The binder covers a broad patch on an HTH iclR-type domain-containing protein from a Candidatus Bathyarchaeota archaeon. The patch takes in the edge of a strand, a largely hydrophobic helical face beside it, and neighbouring helices and loops dotted with charges. The structures and binding changes described here all come from computation, and none has been measured.

The target sequence is MSQESKLKVQIEHRGIRHTIEGEPEKVLRAINQYISEIYPAYDIVSRLIYSPDYLTLLDEVSSFINLTKDGQPILLRSDLPTDQAVAAILLAIQAAFKLGRRAGDDAQVAEIAKATGKAQKTVQNTLTEMSRAGIVERIGKGSYRLTTAGLREVQETLKTLREAGEGGSEGERGERV

The starting design, a 72-residue minibinder, is MLKTMRRFISFFLSLGFTVEIIDDRTAIVWMPLPEEEDGEEKEQLLATMKFKNDEEATIYIYDPEEAKRLLQ

Co-folded model of the target and the binder:
């Protein structure tokens, strides 16, 4: 149910200005359609790529990971199994990349081990298993990133863990920020 | 961050675009391009969004030729 005031957006392209006014969601749809009309490839690109809203995703998993201004992932839990810790770090790296805070969407095994606090051999074994399961993919020598399927699966796993924790005893004890 | 600015950033992120946050009022949207060379991912500068407040924003949409020149 919307309680927001009207939104007014001026769009400028090739020296021509258009004004779109209305409810925020209607304005966004109109902007999307306008861009699709002037950039035919835009519509094709936007339909073919599964991508989460990384801002909302980062908020939802903020009890597990944080992202610094320079795009460094920080794991906030030391009690996660290795596969969940690795997944969380790789998710944060993807978010850092999509928010323009990092040059690549992949990470070296050593980087992942350092960020998770897990032994490098353990991380390598975990990444091998996750790769066999289609959750991650190897990009180059010692470098990995989440696949599209992995991104979706990790997102759901962390959300489920957060909800289970909120329904448990931690929420009752006045959790700190 | 303004609620409207967050809403626009989230929208473009959900479409698979890269959104570079410049400050608390300005974001740049990058559209992925098909790779033509050596497998390097390429991005085209699509738009700059400026948010005056939660009710007013301006979106500058780059012409494809203008975007190519800025990336050179």
């Amino acid at each position: 149910m919307s309680q927001e005031s009207k939104l007014k957006v001026q769009i400028e392209h090739r020296g021509i200005r258009h004004t779109i006014e209305g409810e925020p969601e209607k304005v966004l749809r109109a902007i999307n359609q306008y861009i699709s009309e002037i950039y035919p490839a835009y519509d094709i690109v936007s339909r073919l790529i599964y991508s989460p809203d990384y801002l909302t995703l980062l908020d939802e998993v903020s009890s597990f990971i944080n992202l610094t201004k320079d795009g460094q992932p920080i794991l906030l839990r030391s009690d996660l199994p290795t596969d969940q810790a690795v997944a969380a770090i790789l998710l944060a790296i993807q978010a850092a990349f999509k928010l323009g805070r990092r040059a690549g969407d992949d990470a070296q095994v050593a980087e992942i081990a350092k960020a998770t606090g897990k032994a490098q051999k353990t991380v390598q074994n975990t990444l091998t298993e996750m790769s066999r399961a289609g959750i991650v993919e190897r990009i180059g020598k010692g470098s990995y990133r989440l696949t599209t399927a992995g991104l979706r699966e990790v997102q759901e796993t962390l959300k489920t863990l957060r909800e289970a924790g909120e329904g448990g005893s931690e929420g009752e004890r006045g959790e700190r920020v | 961050m303004l609620k409207t600015m967050r809403r626009f950033i989230s929208f473009f992120l959900s479409l698979g675009f890269t959104v570079e946050i410049i400050d608390d009022r300005t974001a740049i949207v990058w559209m992925p391009l098909p790779e033509e060379e050596d497998g390097e991912e390429k991005e085209q500068l699509l738009a700059t969004m400026k948010f005056k407040n939660d009710e007013e924003a301006t979106i500058y949409i780059y012409d494809p030729e203008e975007a190519k020149r800025l990336l050179q």

Its first helix lies across the patch, and its fourth strand pairs with the target's strand. Every mutation is in the binder, and each variant is compared with the working design, the best one up to that point.

Would I regret ordering E55→D/Y62→W, as far as predicted binding goes? Both positions lie in loops and make backbone hydrogen bonds, E55 to target K8 and Y62 to target Y39. Not really: predicted binding is about the same, and the starting design stays. Both bonds survive, probably because they depend little on the side chain.

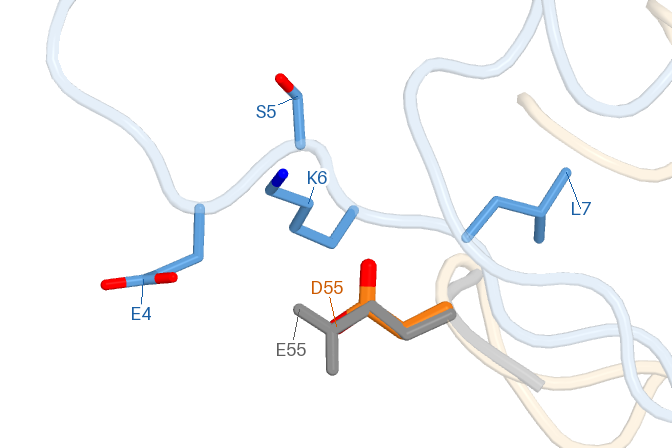
E55→D is shown near target E4, S5, K6 and L7, with the old side chain gray, the new one orange and target residues blue. Here and below, any dashes link polar atoms that lie close in one sampled model; only those that persist from model to model count as bonds in the text.

Does S14→R lose predicted affinity for the target? This serine, in the first helix, only grazes target S51, P52 and D53. No, it gains predicted affinity and becomes the working design. The arginine lies against target D53 and forms a salt bridge with it. A long, positive side chain seems to suit an acidic neighbour that serine could hardly reach.

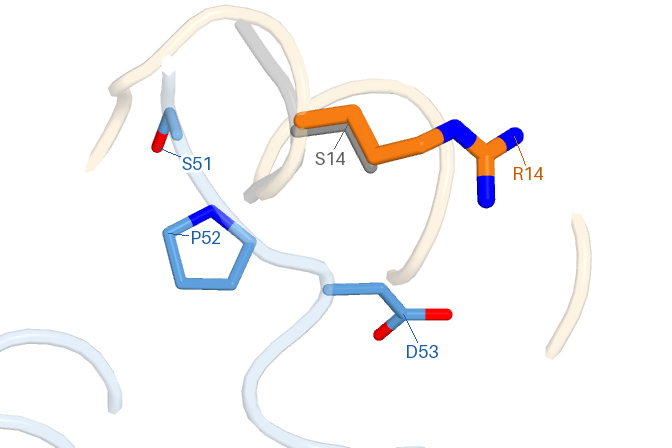
S14→R is shown with target S51, P52 and D53.

How does F11→Y compare with the working design? F11, on the same helix, rests against target L28 and N32. It is predicted to bind about as well, and is not adopted. Tyrosine keeps the contact with L28 and lets go of N32, which suggests that the latter contributes little.

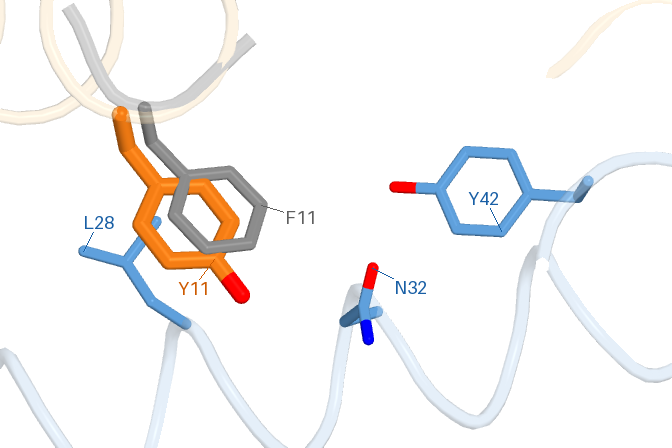
F11→Y is shown with target L28, N32 and Y42.

Is L13→F/D63→E predicted to bind less well? L13, in the first helix, nestles among target Y54, L55, K98 and L99, and its backbone hydrogen-bonds to target S51. Loop residue D63 forms a salt bridge with target R14. Yes, less well in the prediction, so both mutations are dropped. Glutamate keeps the salt bridge and phenylalanine keeps leucine's neighbours, but the bond to S51 goes, as does one from binder G16 to target K98. The larger ring may pry this region apart, although neither mutation is tested alone.

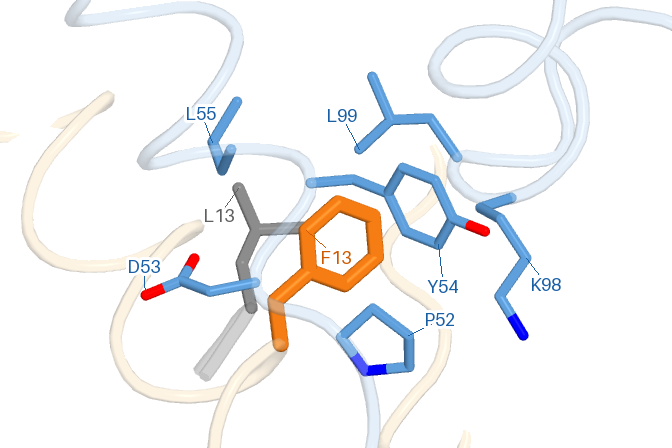
L13→F is shown with target Y54, L55, K98 and L99.

What verdict describes the effect of F8→Y/L13→I/E55→K? F8, in the first helix, sits among target L7, V9, L28 and I31, L13 occupies the pocket just described, and E55 bonds to target K8 through its backbone. Decline, and the predicted drop is large, so the variant is discarded. K55 keeps its backbone bond, but Y8 loses target V9 and I13 retains only target K98. A hydroxyl in a greasy pocket could be to blame, as could isoleucine's branching so close to the backbone.

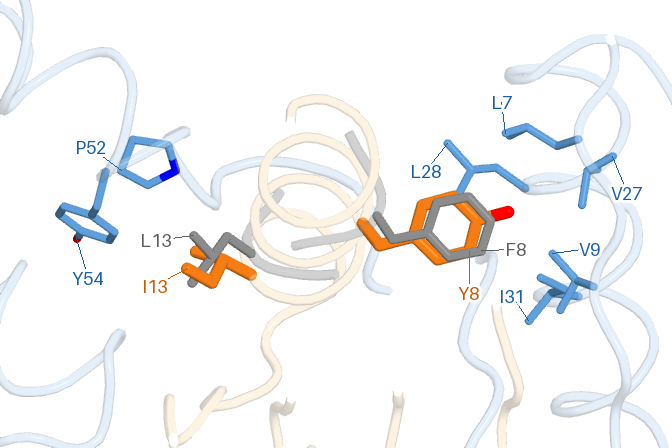
L13→I and F8→Y are shown with target L7, V9, L28, I31 and Y54.

Is F11→D/E55→A an order I would regret? F11 touches target L28 and N32, and E55 offers its backbone to target K8. Not really: computed binding is essentially unchanged, and the working design stands. Aspartate still touches L28, and alanine keeps the bond. Since even a small, charged residue can replace the ring, position 11 appears far less demanding than its contacts suggest.

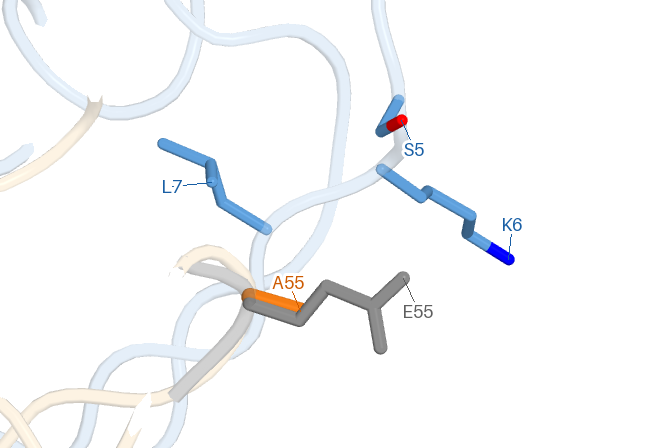
E55→A is shown near target S5, K6 and L7.

Does R6→F/A57→R lose computed affinity? R6, in the first helix, lies against target L55 and makes a salt bridge with target D59. A57, in the fourth strand, shares backbone hydrogen bonds with target K8 and Q10. Yes, a great deal of predicted affinity is lost, and the variant is rejected. No reliable bound arrangement emerges, so the new contacts are unknown. Phenylalanine cannot make the salt bridge, and arginine may crowd the paired strands, but these explanations cannot be separated.

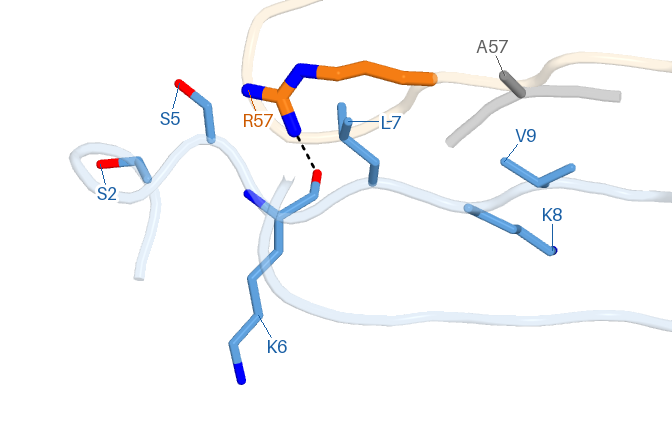
A57→R is shown with target K6, L7, K8 and V9.

How is R14→H/M31→V/Y60→R expected to bind by comparison? Binder R14 pairs with target D53, M31 in the second strand touches target Y39 and Y42, and Y60 in the fourth lies against target E12. It is modelled as binding more weakly, and is set aside. The binder settles in a different position, with H14 against target Y50 instead of D53. V31 reaches only Y39, while R60 stays beside E12. Losing the salt bridge and shortening the methionine are both plausible costs.

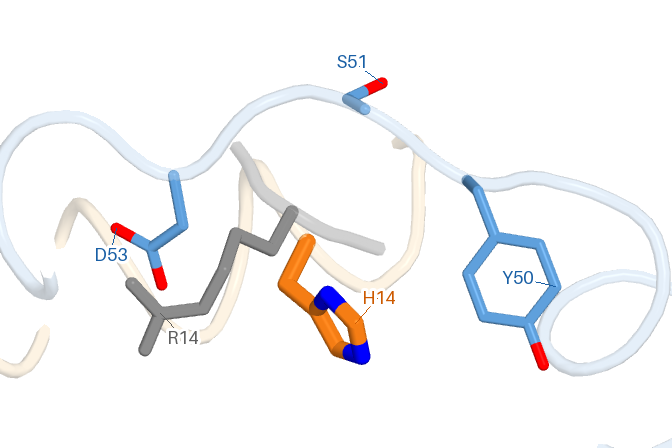
R14→H is shown with target Y50, S51 and D53, with the old binder overlaid on the new pose.

Is F8→W/Y62→I expected to bind less well? F8 fills the hollow lined by target L7, V9, L28 and I31, and the backbone of Y62 bonds to target Y39. Yes, far less well by prediction, and it goes no further. I62 keeps its bond, whereas tryptophan, like tyrosine before it, loses V9. The hollow may fit phenylalanine closely, though both replacements come with other mutations.

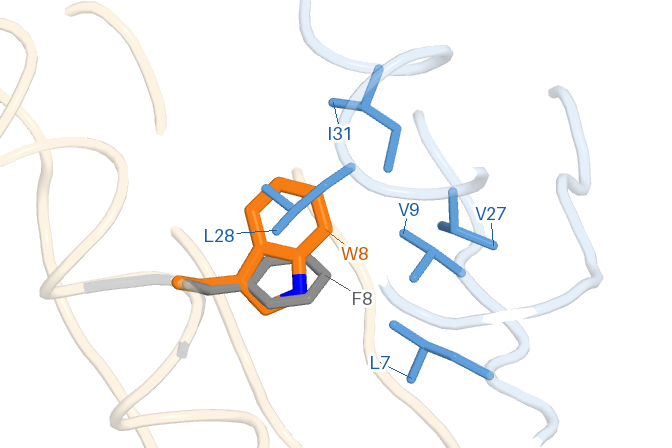
F8→W is shown with target L7, V9, V27, L28 and I31.

What does L13→M/P34→R do to modelled binding? L13 sits among target Y54, L55, K98 and L99, and P34, in a loop, touches target A41. Decline is the prediction, so the working design remains. Methionine keeps the backbone bond to target S51 but misses L55, and arginine merely brushes target L48. The more flexible methionine may fill the pocket less snugly, but the loop mutation could also contribute.

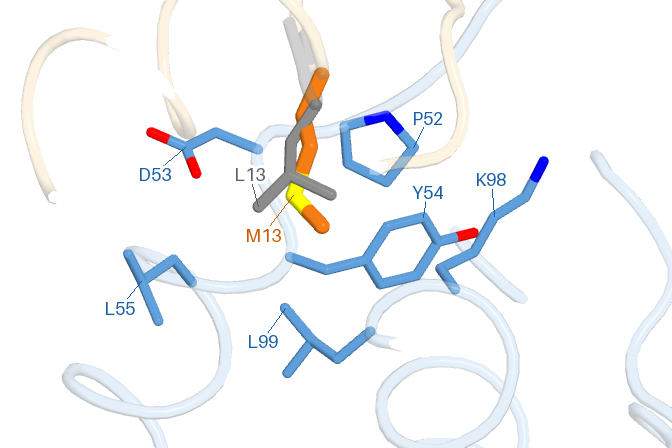
L13→M is shown with target Y54, L55, K98 and L99.

Would I be sorry to have ordered E56→R/I59→K/Y60→L? All three lie in the fourth strand. E56 skims target K8 and Y60 rests on target E12, while I59 touches target V9 and I31 and pairs its backbone with target Q10 and E12. Probably: predicted binding is far worse, and nothing is kept. The complex is too uncertain to yield new contacts. My suspicion falls on lysine, which brings a charge to a hydrophobic site, though it is not isolated.

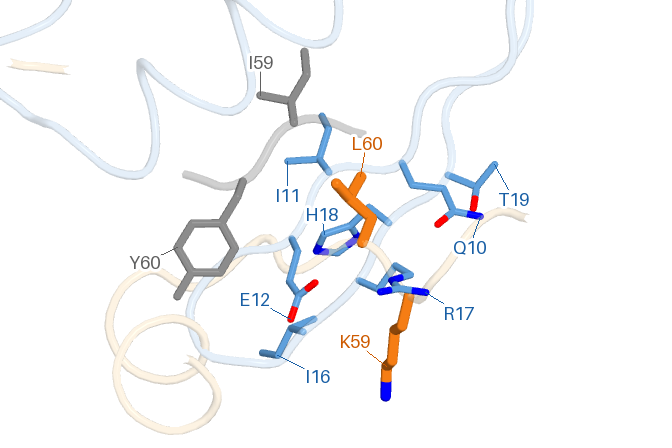
Y60→L and I59→K are shown with target Q10, I11 and E12, with the variant overlaid on the earlier design's pose.

Is P34→D expected to give up affinity? The proline's contact is with target A41. No, predicted affinity is preserved, and with no gain the working design is retained. Aspartate makes no lasting contact with the target, so the touch on A41 looks dispensable. That points toward methionine in the L13→M/P34→R decline, although arginine need not behave like aspartate.

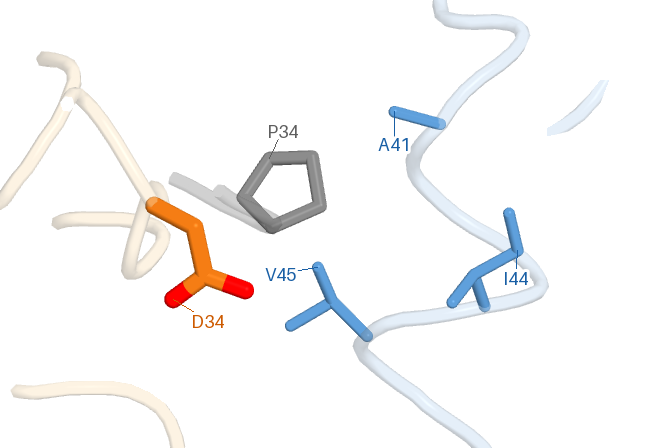
P34→D is shown with target A41, I44 and V45.

How does R14→G/F17→Y/T48→V measure up? Binder R14 has its salt bridge with target D53, F17 in the loop after the first helix touches target Y42 and V45, and T48 in the third strand has no consistent partner. It is expected to bind more weakly, and is not carried forward. Glycine only grazes target Y50, tyrosine keeps just Y42, and valine also finds no partner. The binder moves, and its R6 loses target L55 and D59. Glycine is a likely cause, since it both removes the charge and tends to loosen helices.

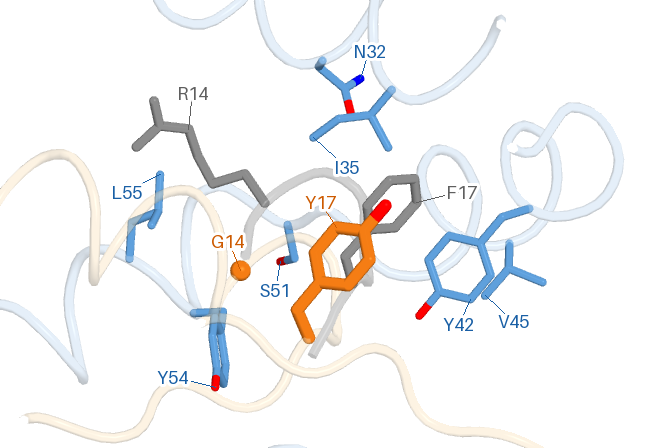
F17→Y and R14→G are shown with target Y42, V45, S51 and Y54.

Is F11→Y/T18→V/Y62→F predicted to bind less well than the working design? F11 touches target L28 and N32, T18 in the first strand lies against target K98, and Y62 bonds to target Y39 through its backbone. Yes, predicted binding is weaker, so the variant is dropped. Yet all these contacts persist, and valine adds target F97. Binder P32 loses target V45, but the contacts do not really explain the result.

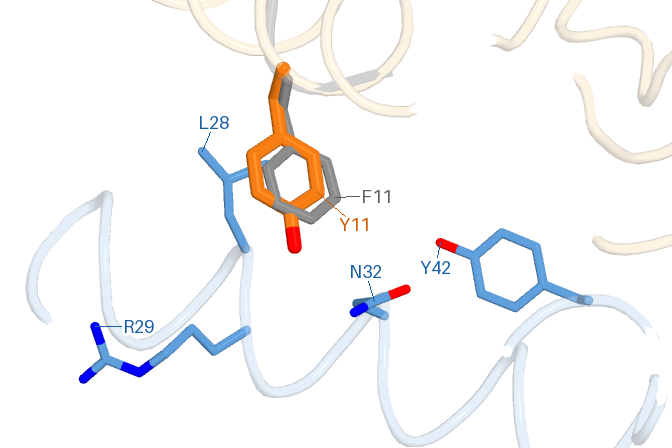
F11→Y is shown with target L28, R29, N32 and Y42.

Which verdict fits F17→Y/E20→Q? F17 rests against target Y42 and V45, and E20, in the first strand, hardly reaches target L99. Improvement, says the prediction, and this becomes the working design. Tyrosine only skims target I35 and K98, while glutamine settles against target G100. Elsewhere, binder R7 gains a salt bridge with target E4. A neutral amide may lie against the target's loop more easily than a carboxylate, but the credit belongs to the pair.

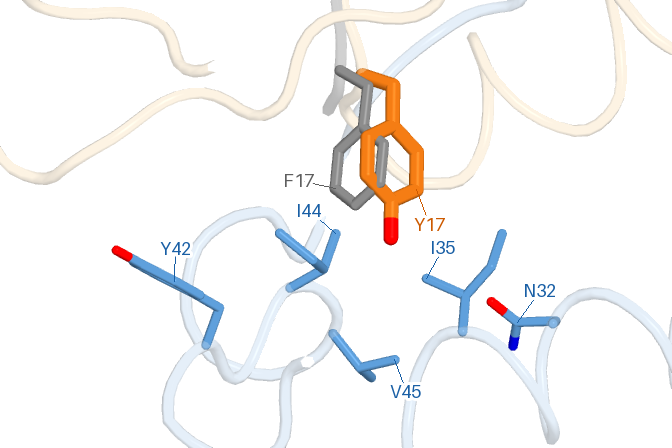
F17→Y is shown with target N32, I35, Y42 and V45.

Would I regret an order for T18→V/E40→R/E41→P? T18 touches target K98. In a binder loop, E40 has no regular partner, and E41 sits near the like charge of target D105. No, predicted binding improves, and all three mutations enter the working design. Valine adds target F97, proline lies against F97 and D105, and arginine brushes target I139. Binder G39 also gains a backbone hydrogen bond to target R145. Relieving repulsion and covering the aromatic ring probably help, although binder E35 now approaches D105. T18→V also appears in a variant predicted to be weaker, so it cannot claim the gain alone.

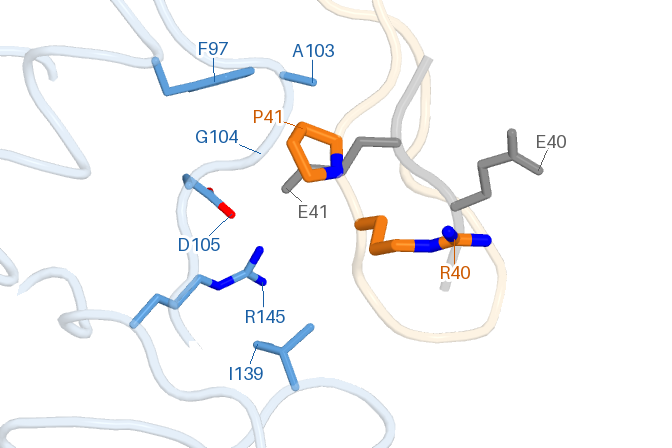
E41→P and E40→R are shown with target F97, D105, I139 and R145.

Does L13→N lose predicted affinity? In the working design, the leucine lies among target Y54, K98 and L99, with its backbone bonded to target S51. Yes, the predicted loss is large, and leucine stays. Asparagine makes only a glancing contact with target F97. The binder is displaced, and its R6, I9 and S10 lose their holds on target D59, L55 and D53, respectively. This mutation stands alone, and it suggests that a well-fitting hydrophobic side chain here anchors the whole helix.

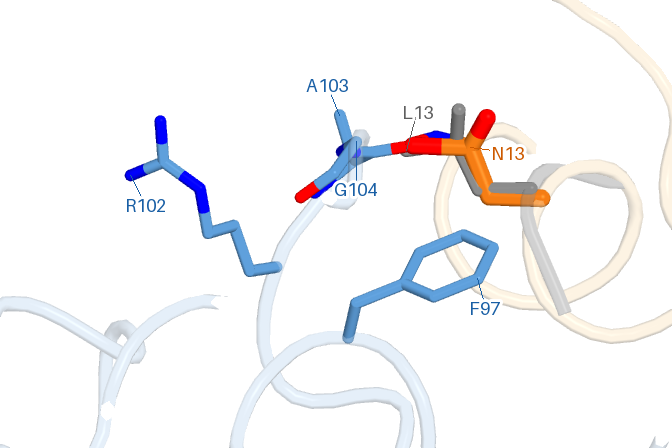
L13→N is shown with target F97, R102, A103 and G104, with the old binder overlaid on the new pose.

The best design overall carries S14→R/F17→Y/T18→V/E20→Q/E40→R/E41→P. It is predicted to bind far better than the starting design, and its interface is modelled with confidence.

Its sequence is MLKTMRRFISFFLRLGYVVQIIDDRTAIVWMPLPEEEDGRPKEQLLATMKFKNDEEATIYIYDPEEAKRLLQ

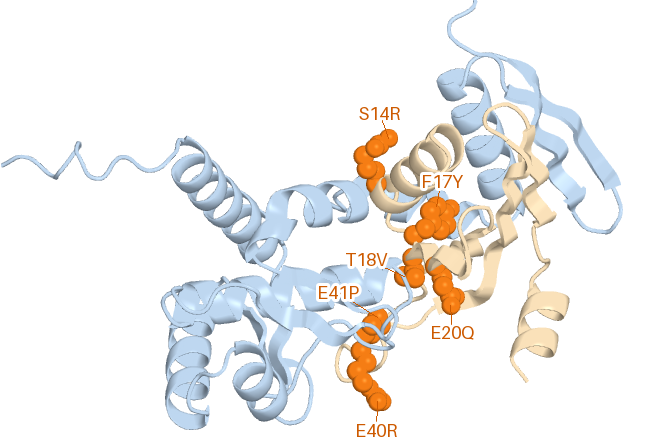
The whole final complex is shown with the target pale blue, the binder pale orange and the side chains that differ from the start as orange spheres.

So what does this target want from a binder? The predictions favor well-fitted hydrophobic anchors. The clearest is leucine at binder position 13, against target Y54, K98 and L99, where every variant with a replacement fares worse. They also favor keeping binder F8 and I59 against target V9 and I31, and keeping the fourth strand paired with target K8, Q10 and E12, though that evidence comes from combined mutations.

Around those anchors, the predictions favor arginine at binder position 14 beside target D53, even though the final model shows contact without the salt bridge. They also favor retaining binder R6 near target D59. Binder Y17 with Q20, and V18 with R40 and P41, are favored as groups, which extend contact to target G100 and F97. Binder positions 11, 34 and 55 tolerate at least some change. What the predictions suggest avoiding is a polar or reshaped side chain at 13, a larger ring at 8, a charge at 59, and an acid at 41 facing target D105.